Client: The target is a YqcC family protein from Anaerobiospirillum, with this sequence: MSKHHQHKKQHDRKAIAEHLQQLEDELHALELWGGSAKRPSDQVLAQLSPMGINEIEFHEWLEYVLVERFRELLEQELPLPDYMLVHTYAQEVYRGEWGKYRKLIGILQELDKLISIREAEQK

The starting minibinder is: MSEDELSPEEEEFLVRVMRRTFDEAGKKGNLDRGVEAVFNMFYKLGPNKRFLELIREVAEEWKRENQ

Predicted complex (target, then binder):
Amino acid sequence: MSKHHQHKKQHDRKAIAEHLQQLEDELHALELWGGSAKRPSDQVLAQLSPMGINEIEFHEWLEYVLVERFRELLEQELPLPDYMLVHTYAQEVYRGEWGKYRKLIGILQELDKLISIREAEQK
Amino acid sequence: MSEDELSPEEEEFLVRVMRRTFDEAGKKGNLDRGVEAVFNMFYKLGPNKRFLELIREVAEEWKRENQ
């Protein structure tokens, strides 16, 4: 039988959920997790842009945009994106402080790998 | 700020993110997906002409350095 459908790779949703929890736990350890009380309004979050790079902190974007969106997609059993590169952004945000943020960046690297299932030989 | 301009600090930051992202993606044969990832991260800059110039310039520079 195949060769499989090849699995045009399927996301390991359990591993993704586990790494989202690791991300939340590390943001707590760094004292950066704000919780619902500090959540920006839906209007602010819907209008975020890189020109608003200074409108919320990167860790707030991680909590209120990335984690929330992926948890929503997981909970609703909706398709996930097939490519993501967030750890490269994190490396630049925390430039000069990589020792303190090494674990956070590593969790993001693993999330990037888990999300990015695009076929490499594909055109 | 104008929709056609970026401050020097914004440009420097965006170029560093682009360089790192294009290097990570491009060395795995996925430069086009790296460009897409930058667009998705900064999607509201899509109309900004300077942002578009930077993406093009940095991607072309990466290609020249990694041919």

Consultant: All structures and binding effects here are predicted rather than measured, so they may be mistaken.

Client: The first mutant has F to H at position 42, in a binder loop, where F42 rests against the target's P50 and Y89. Is that neutral for binding?

Consultant: No, it's predicted to be beneficial, and this mutant becomes the reference, the best design so far and the base for further edits. H42 keeps both contacts and adds a hydrogen bond to Y89, which may be what helps in this setting.

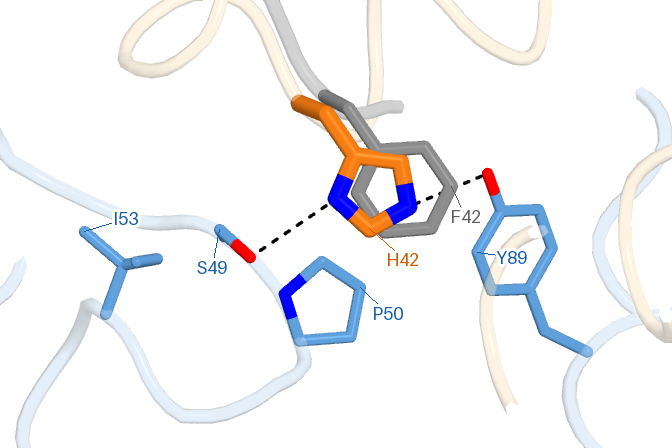
F to H at position 42, with the old side chain gray, the new one orange, and target residues S49, P50, I53 and Y89 blue. Each close-up shows one of several predicted models, with close polar atoms joined by dashes; the discussion ignores those that don't recur across predictions.

Client: In the binder's first helix, R20 touches the target's T88 and W98, hydrogen-bonds to Q91 and forms a salt bridge with E92. Does R to Q at position 20 compromise binding?

Consultant: Yes, predicted binding falls sharply. Q20 still meets T88 and hydrogen-bonds to E92, but loses Q91 and W98. The shorter, uncharged glutamine cannot form the salt bridge, which probably explains much of the loss.

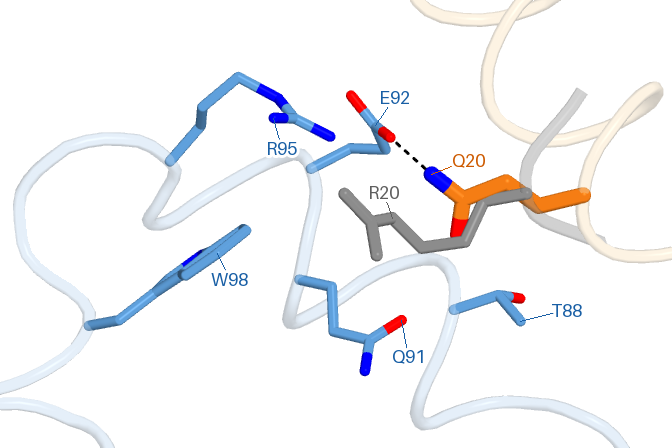
R to Q at position 20, with target residues T88, Q91, E92, R95 and W98.

Client: R33, in the binder's second helix, lies against the target's Y83 and R118. Is the mutant with R to K at position 33 worse than the reference?

Consultant: No, they're comparable in the predictions, so R33 stays. Lysine touches the same residues and still puts a positive charge near R118, so little seems to change.

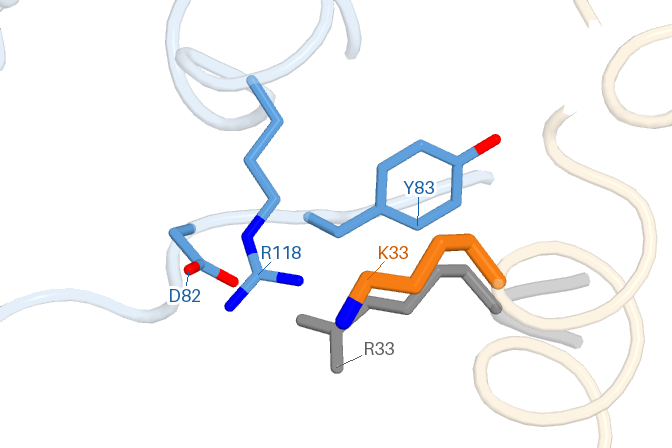
R to K at position 33, with target residues D82, Y83 and R118.

Client: In the same helix, M41 nestles against the target's P50, W61 and Y89. Could M to P at position 41 boost affinity?

Consultant: No, it's expected to reduce binding. P41 has no lasting contact with the target, the binder shifts, and its H42 loses hold of Y89. Proline removes a flexible hydrophobic side chain and may also distort the helix.

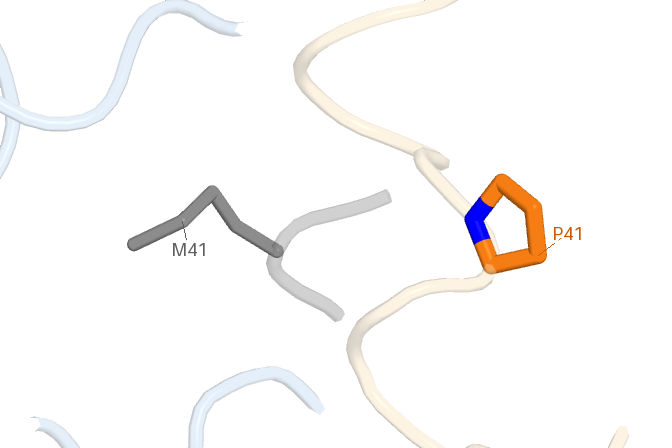
M to P at position 41, with the old binder overlaid on the new pose and no target residue near enough to draw.

Client: The binder's E24, in the first helix, leans on the target's L85 and H87. Is E to S at position 24 a neutral change?

Consultant: No, it's predicted to be detrimental. S24 only grazes L85, H87 and T88, suggesting that serine is too short to cover this patch of the target.

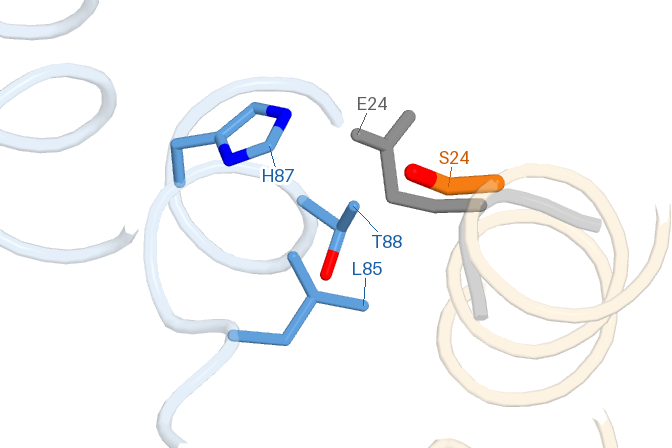
E to S at position 24, with target residues L85, H87 and T88.

Client: The binder's loop residue K44 touches the target's Q47. Does K to A at position 44 compromise binding relative to the reference?

Consultant: No, it's a predicted improvement, and the new reference carries both H42 and A44. Alanine still touches Q47, so the contacts don't explain the gain. Perhaps the long, charged lysine is costly to confine there and offers little in return.

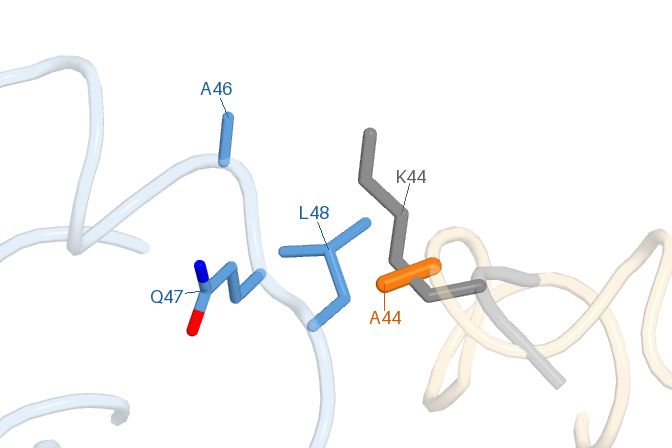
K to A at position 44, with target residues A46, Q47 and L48.

Client: Now take H to I at position 42 with A to Y at position 44. In the reference, H42 touches the target's M51 and hydrogen-bonds to Y89, while A44 meets Q47. Is this mutant worse at binding?

Consultant: Yes, it's computed to be far worse. I42 sits against the target's P50 and M51 but loses Y89, and Y44 only brushes L48 and R69. Losing the ring at 42 or adding bulk at 44 could be responsible; the effects can't be separated.

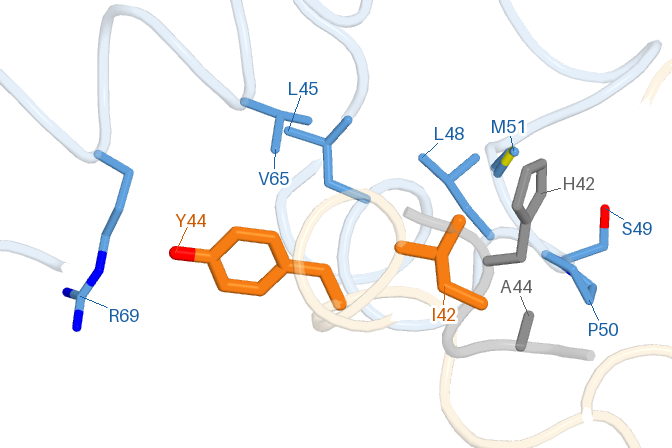
H to I at position 42 and A to Y at position 44, with target residues including L48, P50, M51 and R69.

Client: R16, in the binder's first helix, forms a salt bridge with the target's E92, close to its R95. The binder's M41 touches P50, W61 and Y89. Could R to G at position 16 with M to F at position 41 boost affinity?

Consultant: No, the pair is expected to reduce binding greatly. G16 hardly reaches E92, while F41 keeps methionine's partners. The lost salt bridge and glycine's tendency to loosen helices are plausible causes, but neither edit appears alone, so F41 may contribute.

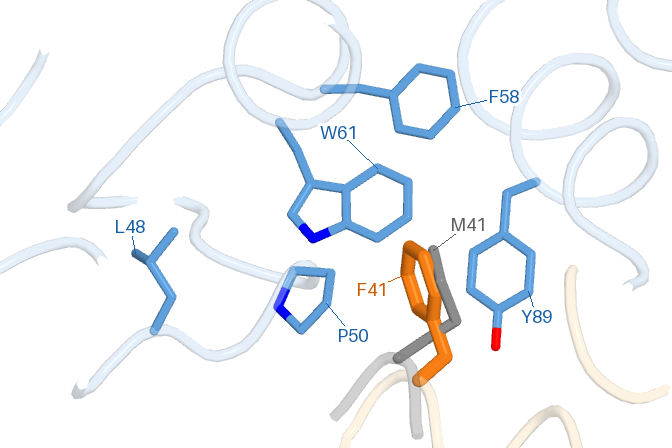
M to F at position 41, with target residues L48, P50, F58, W61 and Y89.

Client: H to F at position 42 restores the starting residue, replacing the histidine that touches the target's M51 and hydrogen-bonds to Y89. Is it neutral?

Consultant: Yes, about neutral in the predictions, and the reference keeps H42. F42 rests on Y89 without the hydrogen bond, while the binder's Y43 gains one to the backbone of the target's L45. That may compensate, and histidine's earlier advantage seems to depend on context, since position 44 now holds alanine.

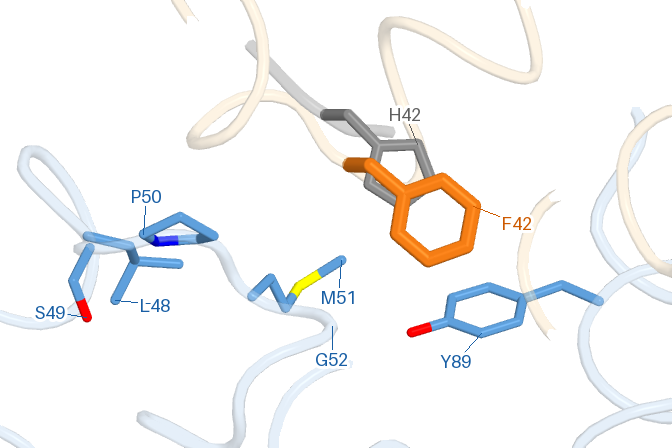
H to F at position 42, with target residues including P50, M51 and Y89.

Client: Suppose H to F at position 42 comes with R to Y at position 33. H42 has those same partners, and R33 lies against the target's Y83 and the like-charged R118. Does the pair compromise binding?

Consultant: No, predicted binding improves, and both edits enter the reference. The binder shifts, with F42 still on Y89. Y33 touches the target's Y83, R118, A120 and E121, hydrogen-bonds to the backbone of E119, and uses its own backbone to bond to E121. The binder's N30, L31 and D32 also gain hydrogen bonds to E121.

Since the edit at 42 is neutral alone, tyrosine probably brings the gain, by removing repulsion with R118 and giving the target's tail a ring to settle against.

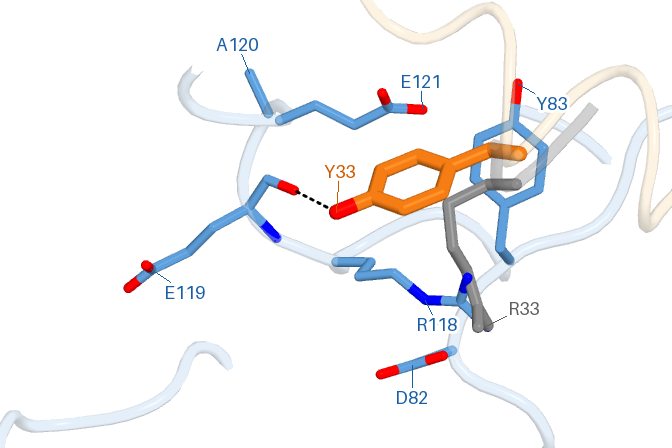
R to Y at position 33, with target residues D82, Y83, R118, E119, A120 and E121.

Client: T21, in the binder's first helix, touches the target's L85 and hydrogen-bonds to T88. Is the mutant with T to I at position 21 worse than the reference?

Consultant: Yes, its modelled binding is much worse. I21 touches both residues but has no hydroxyl for the hydrogen bond, and the binder's L31 and D32 lose their bonds to the target's E121. The site appears to suit a small polar side chain.

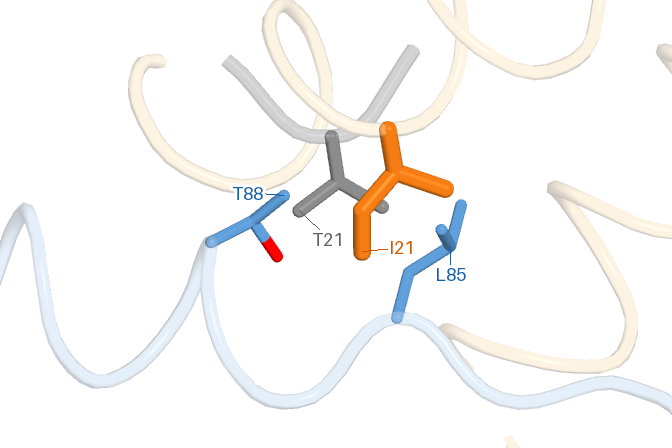
T to I at position 21, with target residues L85 and T88.

Client: G34, in the binder's second helix, only skims the target's Y83. Could G to L at position 34 strengthen binding?

Consultant: No, it's predicted to weaken it severely. The mutant can't be placed reliably on the target, so its contacts are unknown. There may simply be no room for leucine where the helix passes Y83.

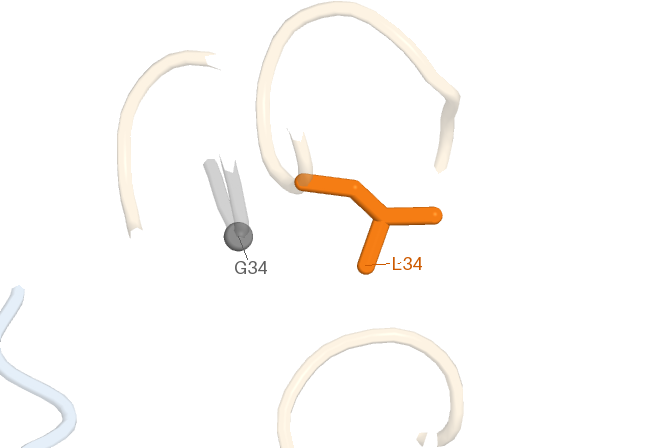
G to L at position 34, with the mutant overlaid on the earlier design's pose and no target residue near enough to draw.

Client: The binder's loop residue P47 makes only glancing contact with the target's L48. Is P to A at position 47 neutral?

Consultant: No, it's computed to be strongly detrimental. A47 has no persistent target contact, and the binder's distant N30, L31 and D32 lose their hydrogen bonds to the target's E121. The local contacts don't explain so large an effect.

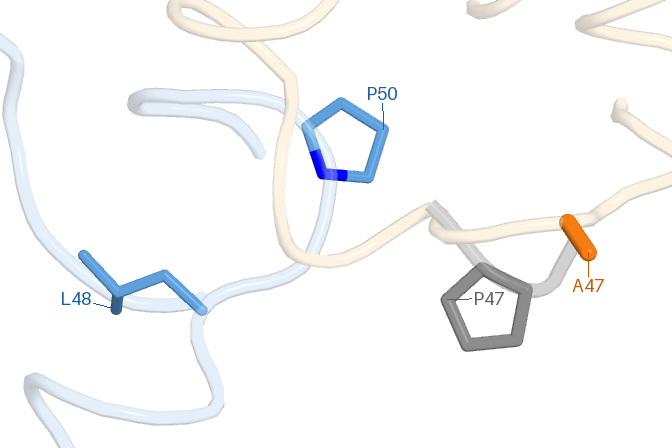
P to A at position 47, with target residues L48 and P50.

Client: Does P to D at position 47, replacing that same proline beside the target's L48, compromise binding?

Consultant: No, it roughly matches the reference in predicted binding, and P47 stays. D47 also lacks a stable target contact, but the bonds to E121 survive. Proline and aspartate both suit turns and helix starts, so they may support a local shape that alanine holds less well.

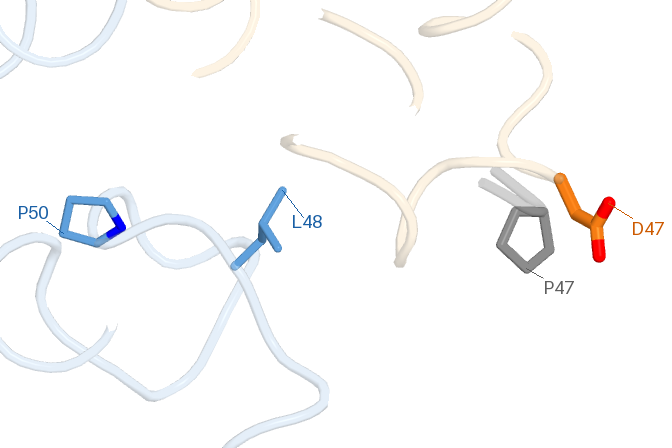
P to D at position 47, with target residues L48 and P50.

Client: E10, early in the binder's first helix, rests against the target's I53. Is the mutant with E to A at position 10 worse at binding?

Consultant: Yes, it's predicted to be worse. A10 merely brushes the target's M51, and the binder's N30, L31 and D32 lose their bonds to E121. Glutamate's length probably helps it reach I53, though that doesn't account for the distant losses.

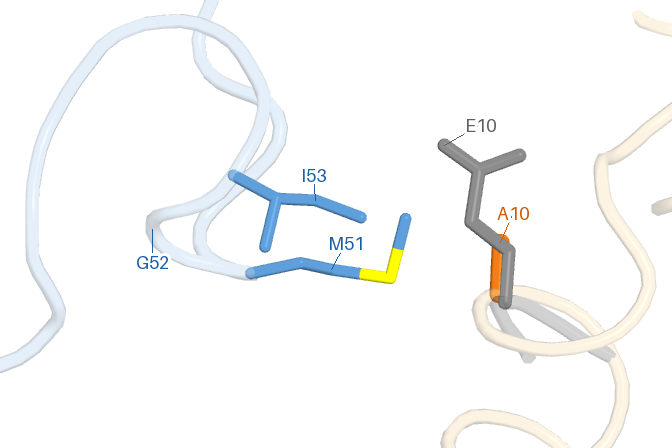
E to A at position 10, with target residues M51, G52 and I53.

Client: The binder's Y33 touches the target's Y83 and the stretch from R118 to E121, with hydrogen bonds to E119 and E121. Could Y to M at position 33 boost affinity?

Consultant: No, a large drop is expected. M33 keeps only Y83 and R118, and the neighboring hydrogen bonds to E121 vanish along with tyrosine's own. Methionine is uncharged too, so relieving repulsion seems insufficient; the ring and hydroxyl probably matter.

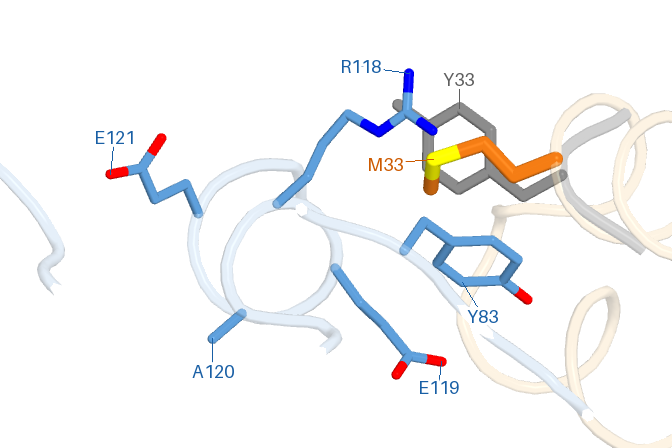
Y to M at position 33, with target residues Y83, R118, E119, A120 and E121.

Client: E36, in the binder's second helix, forms a salt bridge with the target's R118. Is E to D at position 36 a neutral change?

Consultant: No, it's predicted to be highly detrimental. D36 keeps the charge but loses the salt bridge, and the binder's N30, L31 and D32 let go of the target's E121. Aspartate is a carbon shorter and probably can't reach R118 to help steady the tail.

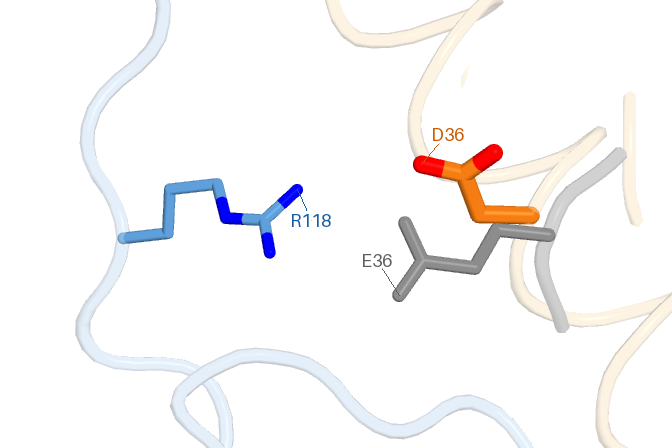
E to D at position 36, with target residue R118.

Client: Which design ranks highest overall?

Consultant: The current reference: MSEDELSPEEEEFLVRVMRRTFDEAGKKGNLDYGVEAVFNMFYALGPNKRFLELIREVAEEWKRENQ

It differs from the start by R to Y at position 33 and K to A at position 44, with position 42 back to phenylalanine. Its predicted binding is far better than the start's, and its interface is modelled with confidence.

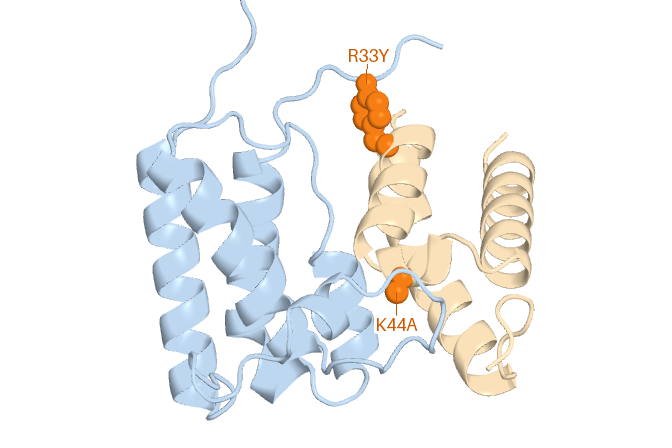
The whole final complex, with the target pale blue, the binder pale orange, and side chains that differ from the start as orange spheres.

Client: What does this target want from a binder?

Consultant: Along the binder's first helix, the predictions favor arginine at 20 for the target's E92, threonine at 21 to hydrogen-bond to T88, and glutamate's reach at 10 for I53 and at 24 for L85 and H87. The binder's R16 also pairs with E92, and its hydrophobic F13 and V17 cover Y89, though no mutant isolates their roles.

In the second helix, they favor tyrosine at 33 and glutamate at 36 to hold the target's tail, glycine at 34, and a hydrophobic residue such as methionine at 41. In the following loop, they favor phenylalanine or histidine at 42 against the target's Y89, a small alanine at 44, and proline or aspartate at 47.

They disfavor shortening the side chains that form salt bridges, even when the charge is kept, and trading the hydroxyl-bearing residues at 21 and 33 for purely hydrophobic ones. They also argue against bulk at 34, proline at 41 and alanine at 47, so even a residue with little target contact may not be free to change.